# Recognizing the basic surface of a bacterial PIN domain

A surface crowded with arginine and lysine poses a double problem. Its positive charges invite carboxylates, but salt bridges must compete with water, while the nonpolar stems of the same side chains offer places to pack. This site, on a bacterial PIN domain-containing protein, mixed such residues with leucine, alanine and threonine.

Target sequence: MSVPCAPAAAELPPAIVLDTHVLLDWLVFRDARLRPLEAALVAGHLRWIAVPAMRDEWDAVLARGVGADRGVAAADVDAAWARHVHWHAPTPEAVGLRHRCSDPSDQKFIDLALHAGARWLLSRDRAVLKLARRARPFGVEITTPETWSARLGLP

Starting minibinder sequence: MSFREELERFFERLIRDPEFRRLLREFMERVRRRRGEDVGADELSEDDLDDLADFLDDNLPDEQYDAFMELLLSEEMSERFMEFFARLQ

The predicted pose of the binder on its target:
Amino acid sequence: MSVPCAPAAAELPPAIVLDTHVLLDWLVFRDARLRPLEAALVAGHLRWIAVPAMRDEWDAVLARGVGADRGVAAADVDAAWARHVHWHAPTPEAVGLRHRCSDPSDQKFIDLALHAGARWLLSRDRAVLKLARRARPFGVEITTPETWSARLGLP
Amino acid sequence: MSFREELERFFERLIRDPEFRRLLREFMERVRRRRGEDVGADELSEDDLDDLADFLDDNLPDEQYDAFMELLLSEEMSERFMEFFARLQ
């Protein structure tokens, strides 16, 4: 059980935040466009960070039947989260009106990315993506999986 | 064709589209009316740019708006769009 992510002289891998839609595409719908994300997580090049409320939303979405026809077992979902996620304590709402998301249910993703200094926030939600320009000065790139992988030179 | 090449071709089609150009001019008319003065696209505030995104979301077909949003996620393409917009009159 160790703390392998804090090497003696090295910095931690950059953090990434994933909204619920991206997570569904990755873990339930198995969208090929998320393969670069999974490869980067497996290779230890990224840290996926989340707060408990994000898991609550995930559970609620699945409870409503989203993706039920895909036969994804609850145990497989739990294993994927346990293998990859780095839990963060709940974060306060981001300071400043320019970081407020028009969709209150998505605010938690913005808050975590800004508070924890994540390098990326991946989303497909228009309300989240509309904050991309305002997030750039804080070092957070809000973008889609497609633009993210293209920027990193990933096919 | 790469994602970047697709985005470039989309950009070129979009800026030549008469309906898109009409929407941009309509947006500027709204800004000028609200401010009570004649301002150019190069004088839009950050709040105005947020309003532009909402205006286009309301007025473009979903597929076209989503592609436009992808375009603006690139800082380079955003700058090119603003240069076009400033010259549009």
């Amino acid at each position: 059980m160790s703390v392998p992510c804090a090497p003696a002289a090295a910095e931690l891998p950059p953090a990434i935040v994933l909204d619920t839609h991206v997570l569904l595409d990755w873990l339930v719908f198995r969208d090929a466009r998320l393969r670069p994300l999974e490869a980067a997580l497996v290779a230890g090049h990224l840290r996926w960070i989340a707060v408990p409320a994000m898991r609550d939303e995930w559970d609620a979405v699945l409870a409503r039947g989203v993706g039920a026809d895909r036969g994804v077992a609850a145990a497989d979902v739990d294993a994927a989260w346990a293998r990859h996620v780095h839990w963060h304590a709940p974060t306060p709402e981001a300071v400043g009106l320019r970081h407020r998301c028009s969709d209150p249910s998505d605010q938690k993703f913005i808050d975590l990315a800004l508070h924890a200094g994540a390098r990326w926030l991946l989303s497909r939600d228009r309300a989240v993506l509309k904050l991309a320009r305002r997030a750039r000065p804080f070092g957070v790139e809000i973008t889609t999986p497609e633009t993210w992988s293209a920027r990193l030179g990933l096919p | 064709m790469s994602f970047r090449e697709e985005l470039e071709r989309f950009f070129e089609r979009l800026i030549r589209d008469p309906e898109f150009r009409r929407l941009l001019r309509e947006f500027m008319e709204r800004v000028r009316r609200r401010r009570g003065e004649d301002v150019g696209a190069d004088e839009l505030s950050e709040d105005d740019l947020d309003d532009l995104a909402d205006f286009l979301d309301d007025n473009l077909p979903d597929e076209q708006y989503d592609a436009f949003m992808e375009l603006l996620l690139s800082e380079e393409m955003s700058e090119r769009f603003m240069e076009f917009f400033a010259r549009l009159q």

All structures and binding outcomes here came from computed models, not from measurement.

The binder faced the site mainly with helices 3 and 4. Each step altered the incumbent, the best design so far, and its replacements were carried forward only if they improved on it.

## Step 1: p.Asp54Phe and p.Asp57Tyr

These helix 3 replacements were predicted to be very harmful. Asp54 had formed a salt bridge with target Lys130, and Asp57 with both Arg126 and Lys130. No reliable pose emerged, plausibly because neutral rings could not replace that charge pairing.

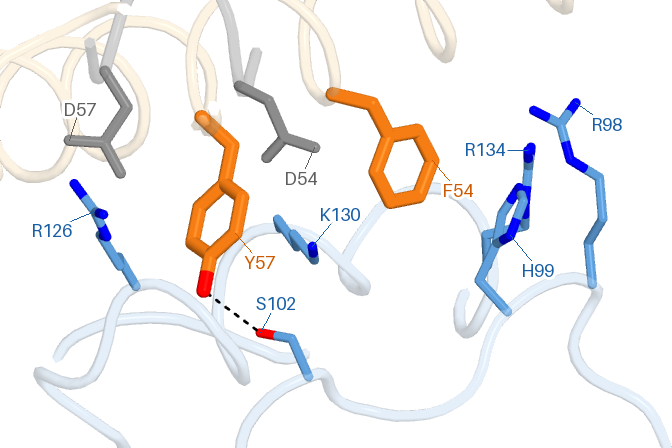
Replacements p.Asp54Phe and p.Asp57Tyr near target Arg126 and Lys130, with old side chains gray, new ones orange and target residues blue. These views use one predicted model apiece and draw its polar contacts as dashes; a bond that most other predictions lack is treated as absent in the text.

## Step 2: p.Phe3Met, p.Asp47Glu and p.Leu73Ile

This combination gave a far poorer predicted binder. Phe3, in helix 1, had rested against target Glu146 and Thr147; Asp47, in helix 3, had paired with Arg134; and Leu73, in helix 4, had lain against Leu129 and Thr143. Charge was conserved, suggesting that shape mattered, but the complex was too uncertain to show where.

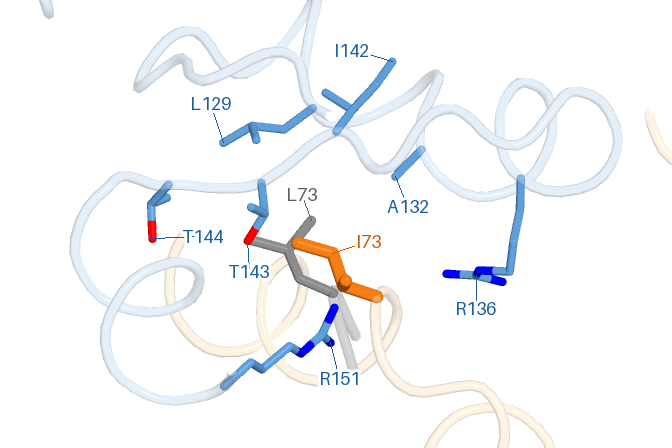
Replacement p.Leu73Ile near target Leu129, Thr143 and Arg151.

## Step 3: p.Phe3Arg and p.Leu72Trp

The calculation strongly disfavored this pair and found no convincing docking. Arginine brought positive charge toward an already basic target, in place of the ring against Thr147. Leu72, in helix 4, had engaged target Arg136 through a backbone hydrogen bond, and a bulky indole may have disturbed that approach.

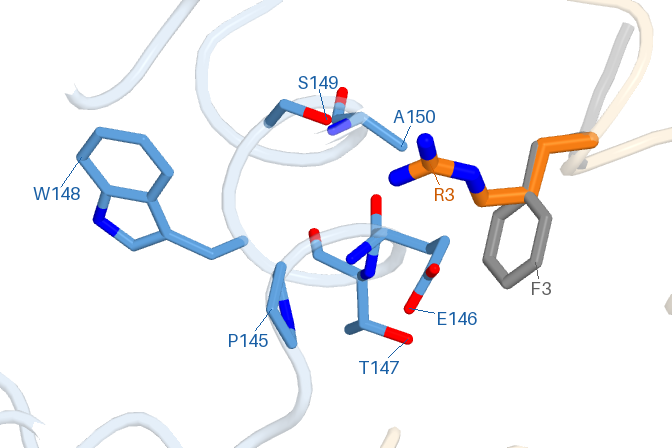
Replacement p.Phe3Arg, overlaid on the incumbent's pose, near target Glu146 and Thr147.

## Step 4: p.Glu46Asp and p.Leu73Met

Together these were expected to hurt badly. Glu46, in helix 3, had bridged to target Arg133 and leaned on Arg134; aspartate kept its charge with less reach. Methionine put a flexible chain where leucine had met target Leu129 and Thr143. Without a trustworthy pose, the two effects could not be separated.

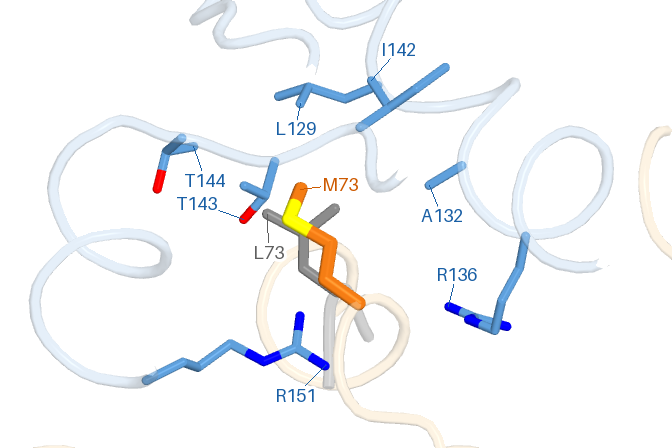
Replacement p.Leu73Met near target Leu129, Thr143 and Arg136.

## Step 5: p.Glu70Leu and p.Leu73Glu

The predicted effect of this helix 4 exchange was negative. Glu70 had hydrogen-bonded to target Thr144 and Thr147, which a leucine side chain cannot do. Glutamate at 73 brought charge to a nonpolar contact, probably at a cost in lost hydration. The binder's placement became uncertain.

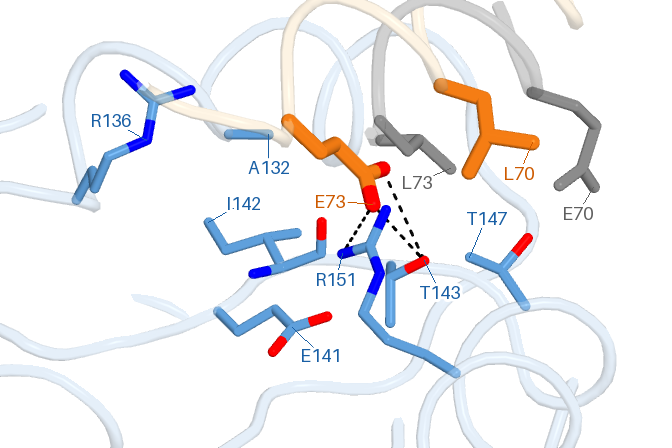
Replacements p.Glu70Leu and p.Leu73Glu near target Thr143, Thr147 and Arg151.

## Step 6: p.Phe3Tyr, p.Asp47Asn and p.Met69Pro

This trio was predicted to do substantial harm. Tyrosine added a hydroxyl to the helix 1 ring, asparagine removed the charge paired with target Arg134, and proline displaced a methionine lying against Leu129 and Lys130. No dependable complex was modelled. Proline, lacking an amide hydrogen, may have distorted helix 4.

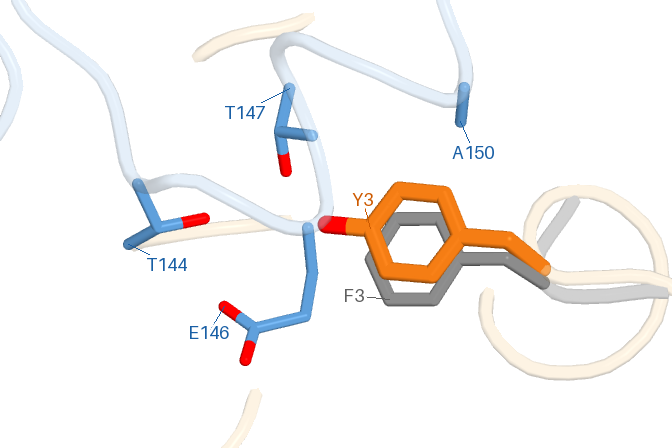
Replacement p.Phe3Tyr, overlaid on the incumbent's pose, near target Glu146, Thr147 and Ala150.

## Step 7: p.Asp50Glu and p.Asp62Trp

A much poorer predicted binder resulted, with no settled orientation. Asp50, in helix 3, had bridged target Arg133 and Arg134, and Asp62, in helix 4, had paired with Arg126. Lengthening the first acid may have misplaced its charge, while tryptophan removed the second charge outright.

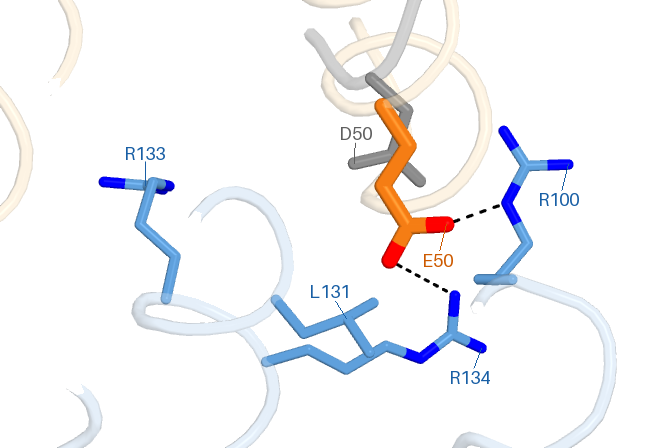
Replacement p.Asp50Glu near target Arg100, Arg133 and Arg134.

## Step 8: p.Glu46Leu and p.Met69Ile

The calculation disfavored these replacements. Leucine could not reproduce the salt bridge from Glu46 to target Arg133. Isoleucine, shorter than methionine and branched near the backbone, may have fitted target Leu129 and Lys130 less well, although no credible pose was available to check.

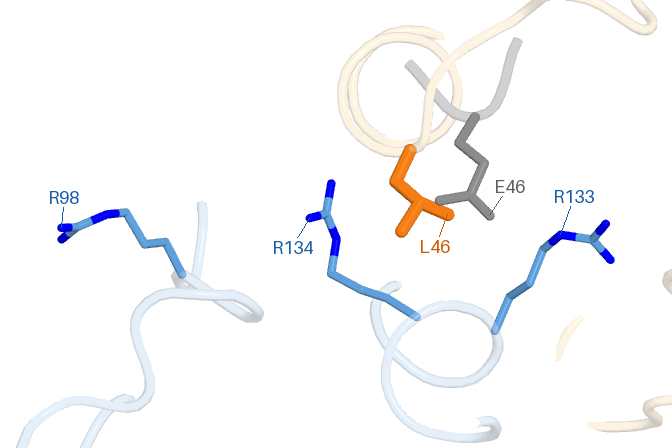
Replacement p.Glu46Leu near target Arg133 and Arg134.

## Step 9: p.Glu46Tyr and p.Leu73Asn

The predicted effect was strongly negative, and the docking ill-defined. Tyrosine removed the charge facing target Arg133, while asparagine offered a small polar amide where leucine had covered Leu129 and Thr143. Either mismatch could have contributed.

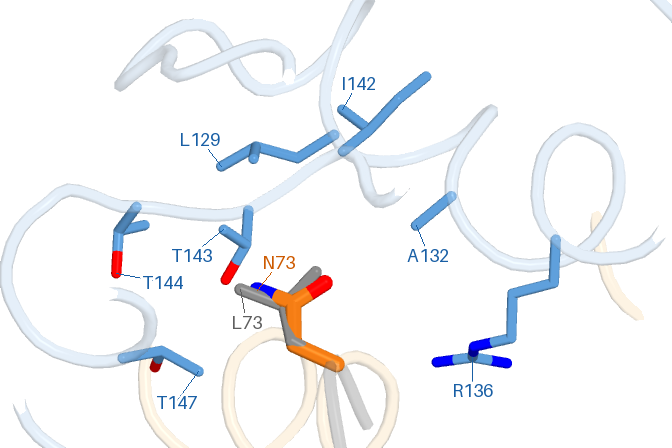
Replacement p.Leu73Asn, overlaid on the incumbent's pose, near target Leu129 and Thr143.

## Step 10: p.Asp47Asn, p.Asp50Gln and p.Asp62Leu

These replacements were expected to hurt severely. They neutralized acids that had paired with target Arg134, Arg133 and Arg126, and left no reliable pose. Amides can still hydrogen-bond to arginine, but the result suggested that this did not make up for the lost charges.

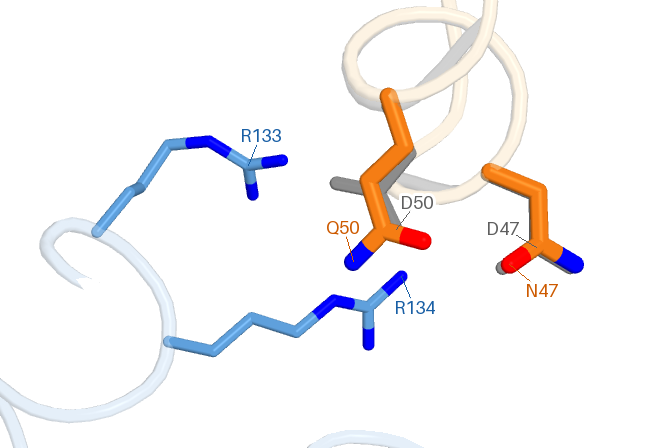
Replacements p.Asp47Asn and p.Asp50Gln, overlaid on the incumbent's pose, near target Arg133 and Arg134.

## Step 11: p.Glu70Thr, p.Leu72Phe and p.Glu75Gln

This set was heavily disfavored by the calculation, which could not place the binder with confidence. Threonine may have been too short to inherit Glu70's hydrogen bonds to target Thr144 and Thr147. Phenylalanine added bulk near target Arg136, and Glu75, which only grazed that arginine from helix 5, lost its charge.

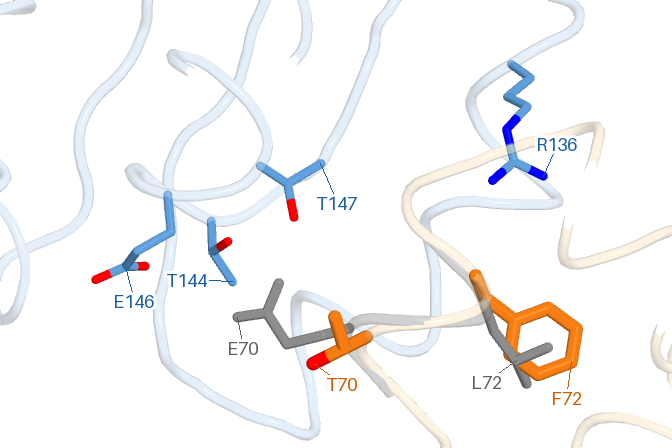
Replacements p.Glu70Thr and p.Leu72Phe, overlaid on the incumbent's pose, near target Arg136, Thr144 and Thr147.

## Step 12: p.Glu46Leu and p.Asp50Thr

The variant was a far poorer predicted binder. Both acids, a turn apart on helix 3, had formed salt bridges with target Arg133, and Asp50 had also held Arg134. Leaving Arg133 without either partner was a plausible reason why no firm pose appeared.

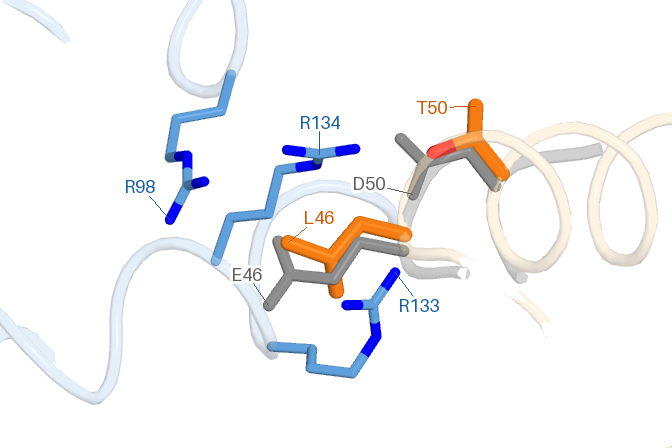
Replacements p.Glu46Leu and p.Asp50Thr, overlaid on the incumbent's pose, near target Arg133 and Arg134.

## Step 13: p.Leu49Val and p.Leu73Val

Shortening both leucines was predicted to be very harmful. Leu49, in helix 3, had lain along target Arg133, and Leu73 against Leu129 and Thr143. The modelled complex was unreliable, but valine's shorter reach and weaker helix preference offered possible explanations.

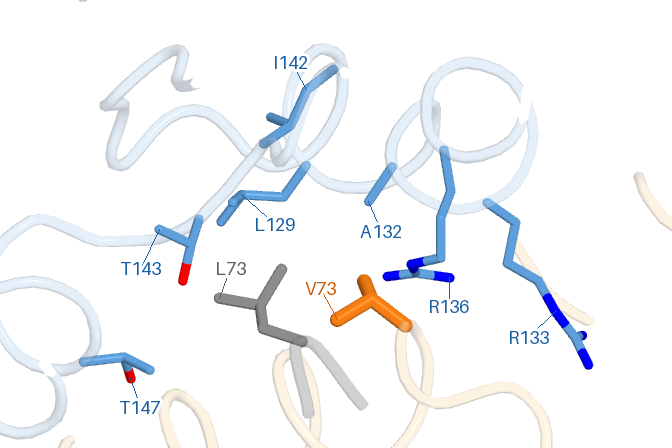
Replacement p.Leu73Val near target Leu129, Ala132 and Thr143.

## Step 14: p.Arg4Glu, p.Ala53Ile and p.Glu70Met

A large negative effect was predicted, with no secure docking. Arg4, in helix 1, had made no lasting target contact. Ala53, in helix 3, had just brushed target Lys130, where isoleucine may have been too bulky. Methionine gave up the carboxylate that had bonded to target Thr144 and Thr147. The starting design remained the incumbent.

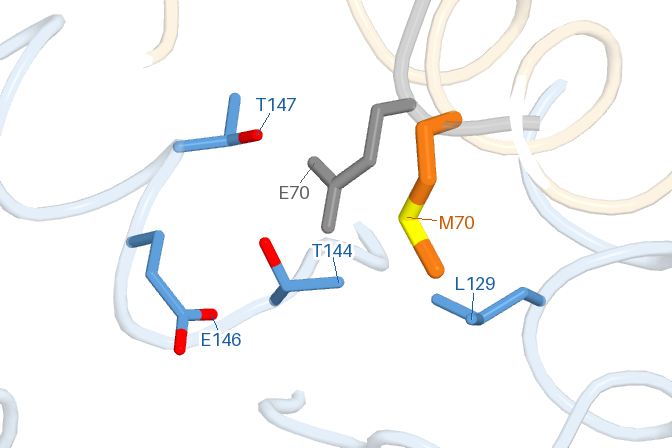
Replacement p.Glu70Met near target Thr144, Glu146 and Thr147.

## Step 15: p.Phe3Tyr and p.Tyr65Phe

This pair was predicted to be helpful and was carried forward. Tyr3 kept the contact with target Thr147 and exchanged Glu146 for Ala150. In helix 4, Phe65 retained target Arg126 and added Lys130, although Glu70 stopped packing against Thr144. A ring without a hydroxyl may have suited the nonpolar stems of those basic residues, but neither replacement was tested alone. The harm in step 6 now seemed likelier to have come from the other replacements made there.

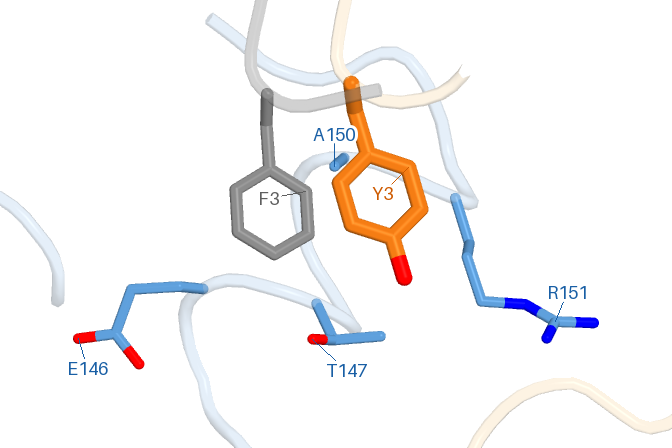
Replacement p.Phe3Tyr near target Glu146, Thr147 and Ala150.

## Step 16: p.Glu29Arg and p.Glu46Asp

The calculation favored these replacements, and both joined the incumbent. Position 29, in helix 2, made no persistent target contact before or after, so contacts did not explain any part it played. Asp46 preserved the salt bridge to target Arg133 and the backbone hydrogen bond with Arg134, packed against both, and gained a backbone hydrogen bond with Arg133. The shorter acid may have allowed a closer approach. Its success here cast suspicion on p.Leu73Met in step 4, though the backgrounds differed.

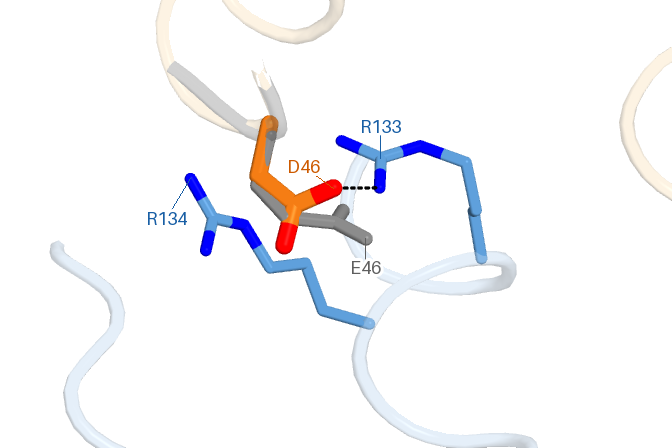
Replacement p.Glu46Asp near target Arg133 and Arg134.

## Step 17: p.Phe10Leu, p.Leu73Tyr and p.Ser78Glu

The result was a better predicted binder, which became the incumbent. Tyr73 covered target Ala132 and Thr147 as well as Leu129 and Thr143, keeping a backbone hydrogen bond with Arg151 but losing that with Arg136. In helix 5, where serine had scarcely reached target Arg136, Glu78 formed a salt bridge with it and packed against Arg133.

Elsewhere, Tyr3 gained packing against target Arg151, and Glu70 against Thr147. Position 10, in helix 1, stayed out of steady contact. Broader coverage and the new charge pair could both have helped.

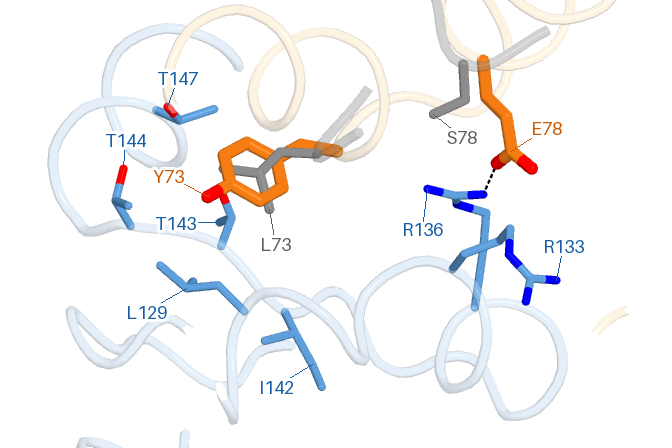
Replacements p.Leu73Tyr and p.Ser78Glu near target Leu129, Arg133, Arg136 and Thr143.

## Step 18: p.Glu43Asp, p.Leu72Phe and p.Tyr73Met

These replacements were expected to hurt greatly and were discarded. Loop residue 43 had no stable target contact in either form. Phe72 kept the backbone hydrogen bond with target Arg136 and added packing against Arg133. Met73 retained target Leu129, Thr143 and Arg151 but lost Ala132 and Thr147. That shrunken footprint was a likely cause, although phenylalanine at 72 had also figured in a loss in step 11.

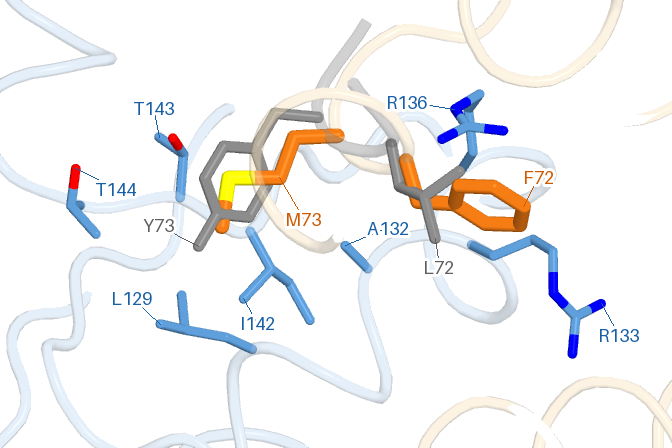
Replacements p.Leu72Phe and p.Tyr73Met near target Leu129, Ala132, Arg133 and Arg136.

## The resulting design

The best design was that of step 17, a far better predicted binder than the start, with a confidently modelled interface. It carried p.Phe3Tyr, p.Phe10Leu, p.Glu29Arg, p.Glu46Asp, p.Tyr65Phe, p.Leu73Tyr and p.Ser78Glu.

Final sequence: MSYREELERLFERLIRDPEFRRLLREFMRRVRRRRGEDVGADELSDDDLDDLADFLDDNLPDEQFDAFMELLYSEEMEERFMEFFARLQ

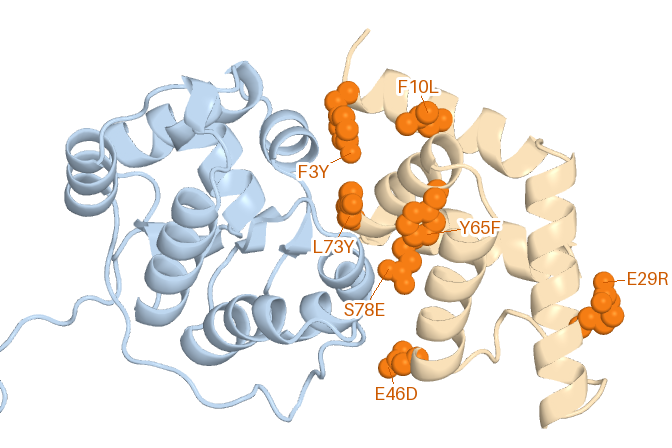
The final complex, with the target pale blue, the binder pale orange and side chains that differ from the start as orange spheres.

## What the target asks of a binder

The predictions favored acids along the target's basic surface. Binder Asp46, Asp47 and Asp50 served the Arg133 and Arg134 pair; Asp50, Asp51 and Asp54 met Arg100; Asp54 and Asp57 held Lys130; Asp57, Asp62 and Asp66 surrounded Arg126; and Glu78 paired with Arg136. Binder Glu70 supplied a hydrogen bond to Thr147.

They also favored close packing among those charges: binder Leu49 against Arg133, a small Ala53 against Lys130, Phe65 against Arg126 and Lys130, and Met69 against Leu129 and Lys130. Tyrosine was preferred at position 73, spanning target Leu129, Ala132, Thr143 and Thr147, and at position 3, beside Thr147, Ala150 and Arg151.

The calculation disfavored variants that neutralized interface acids, put proline in helix 4, placed aromatic rings at 72, or swapped the residue at 73 for another aliphatic or a smaller polar one. Because replacements always came in groups, these preferences were firmer for the combinations than for any single position.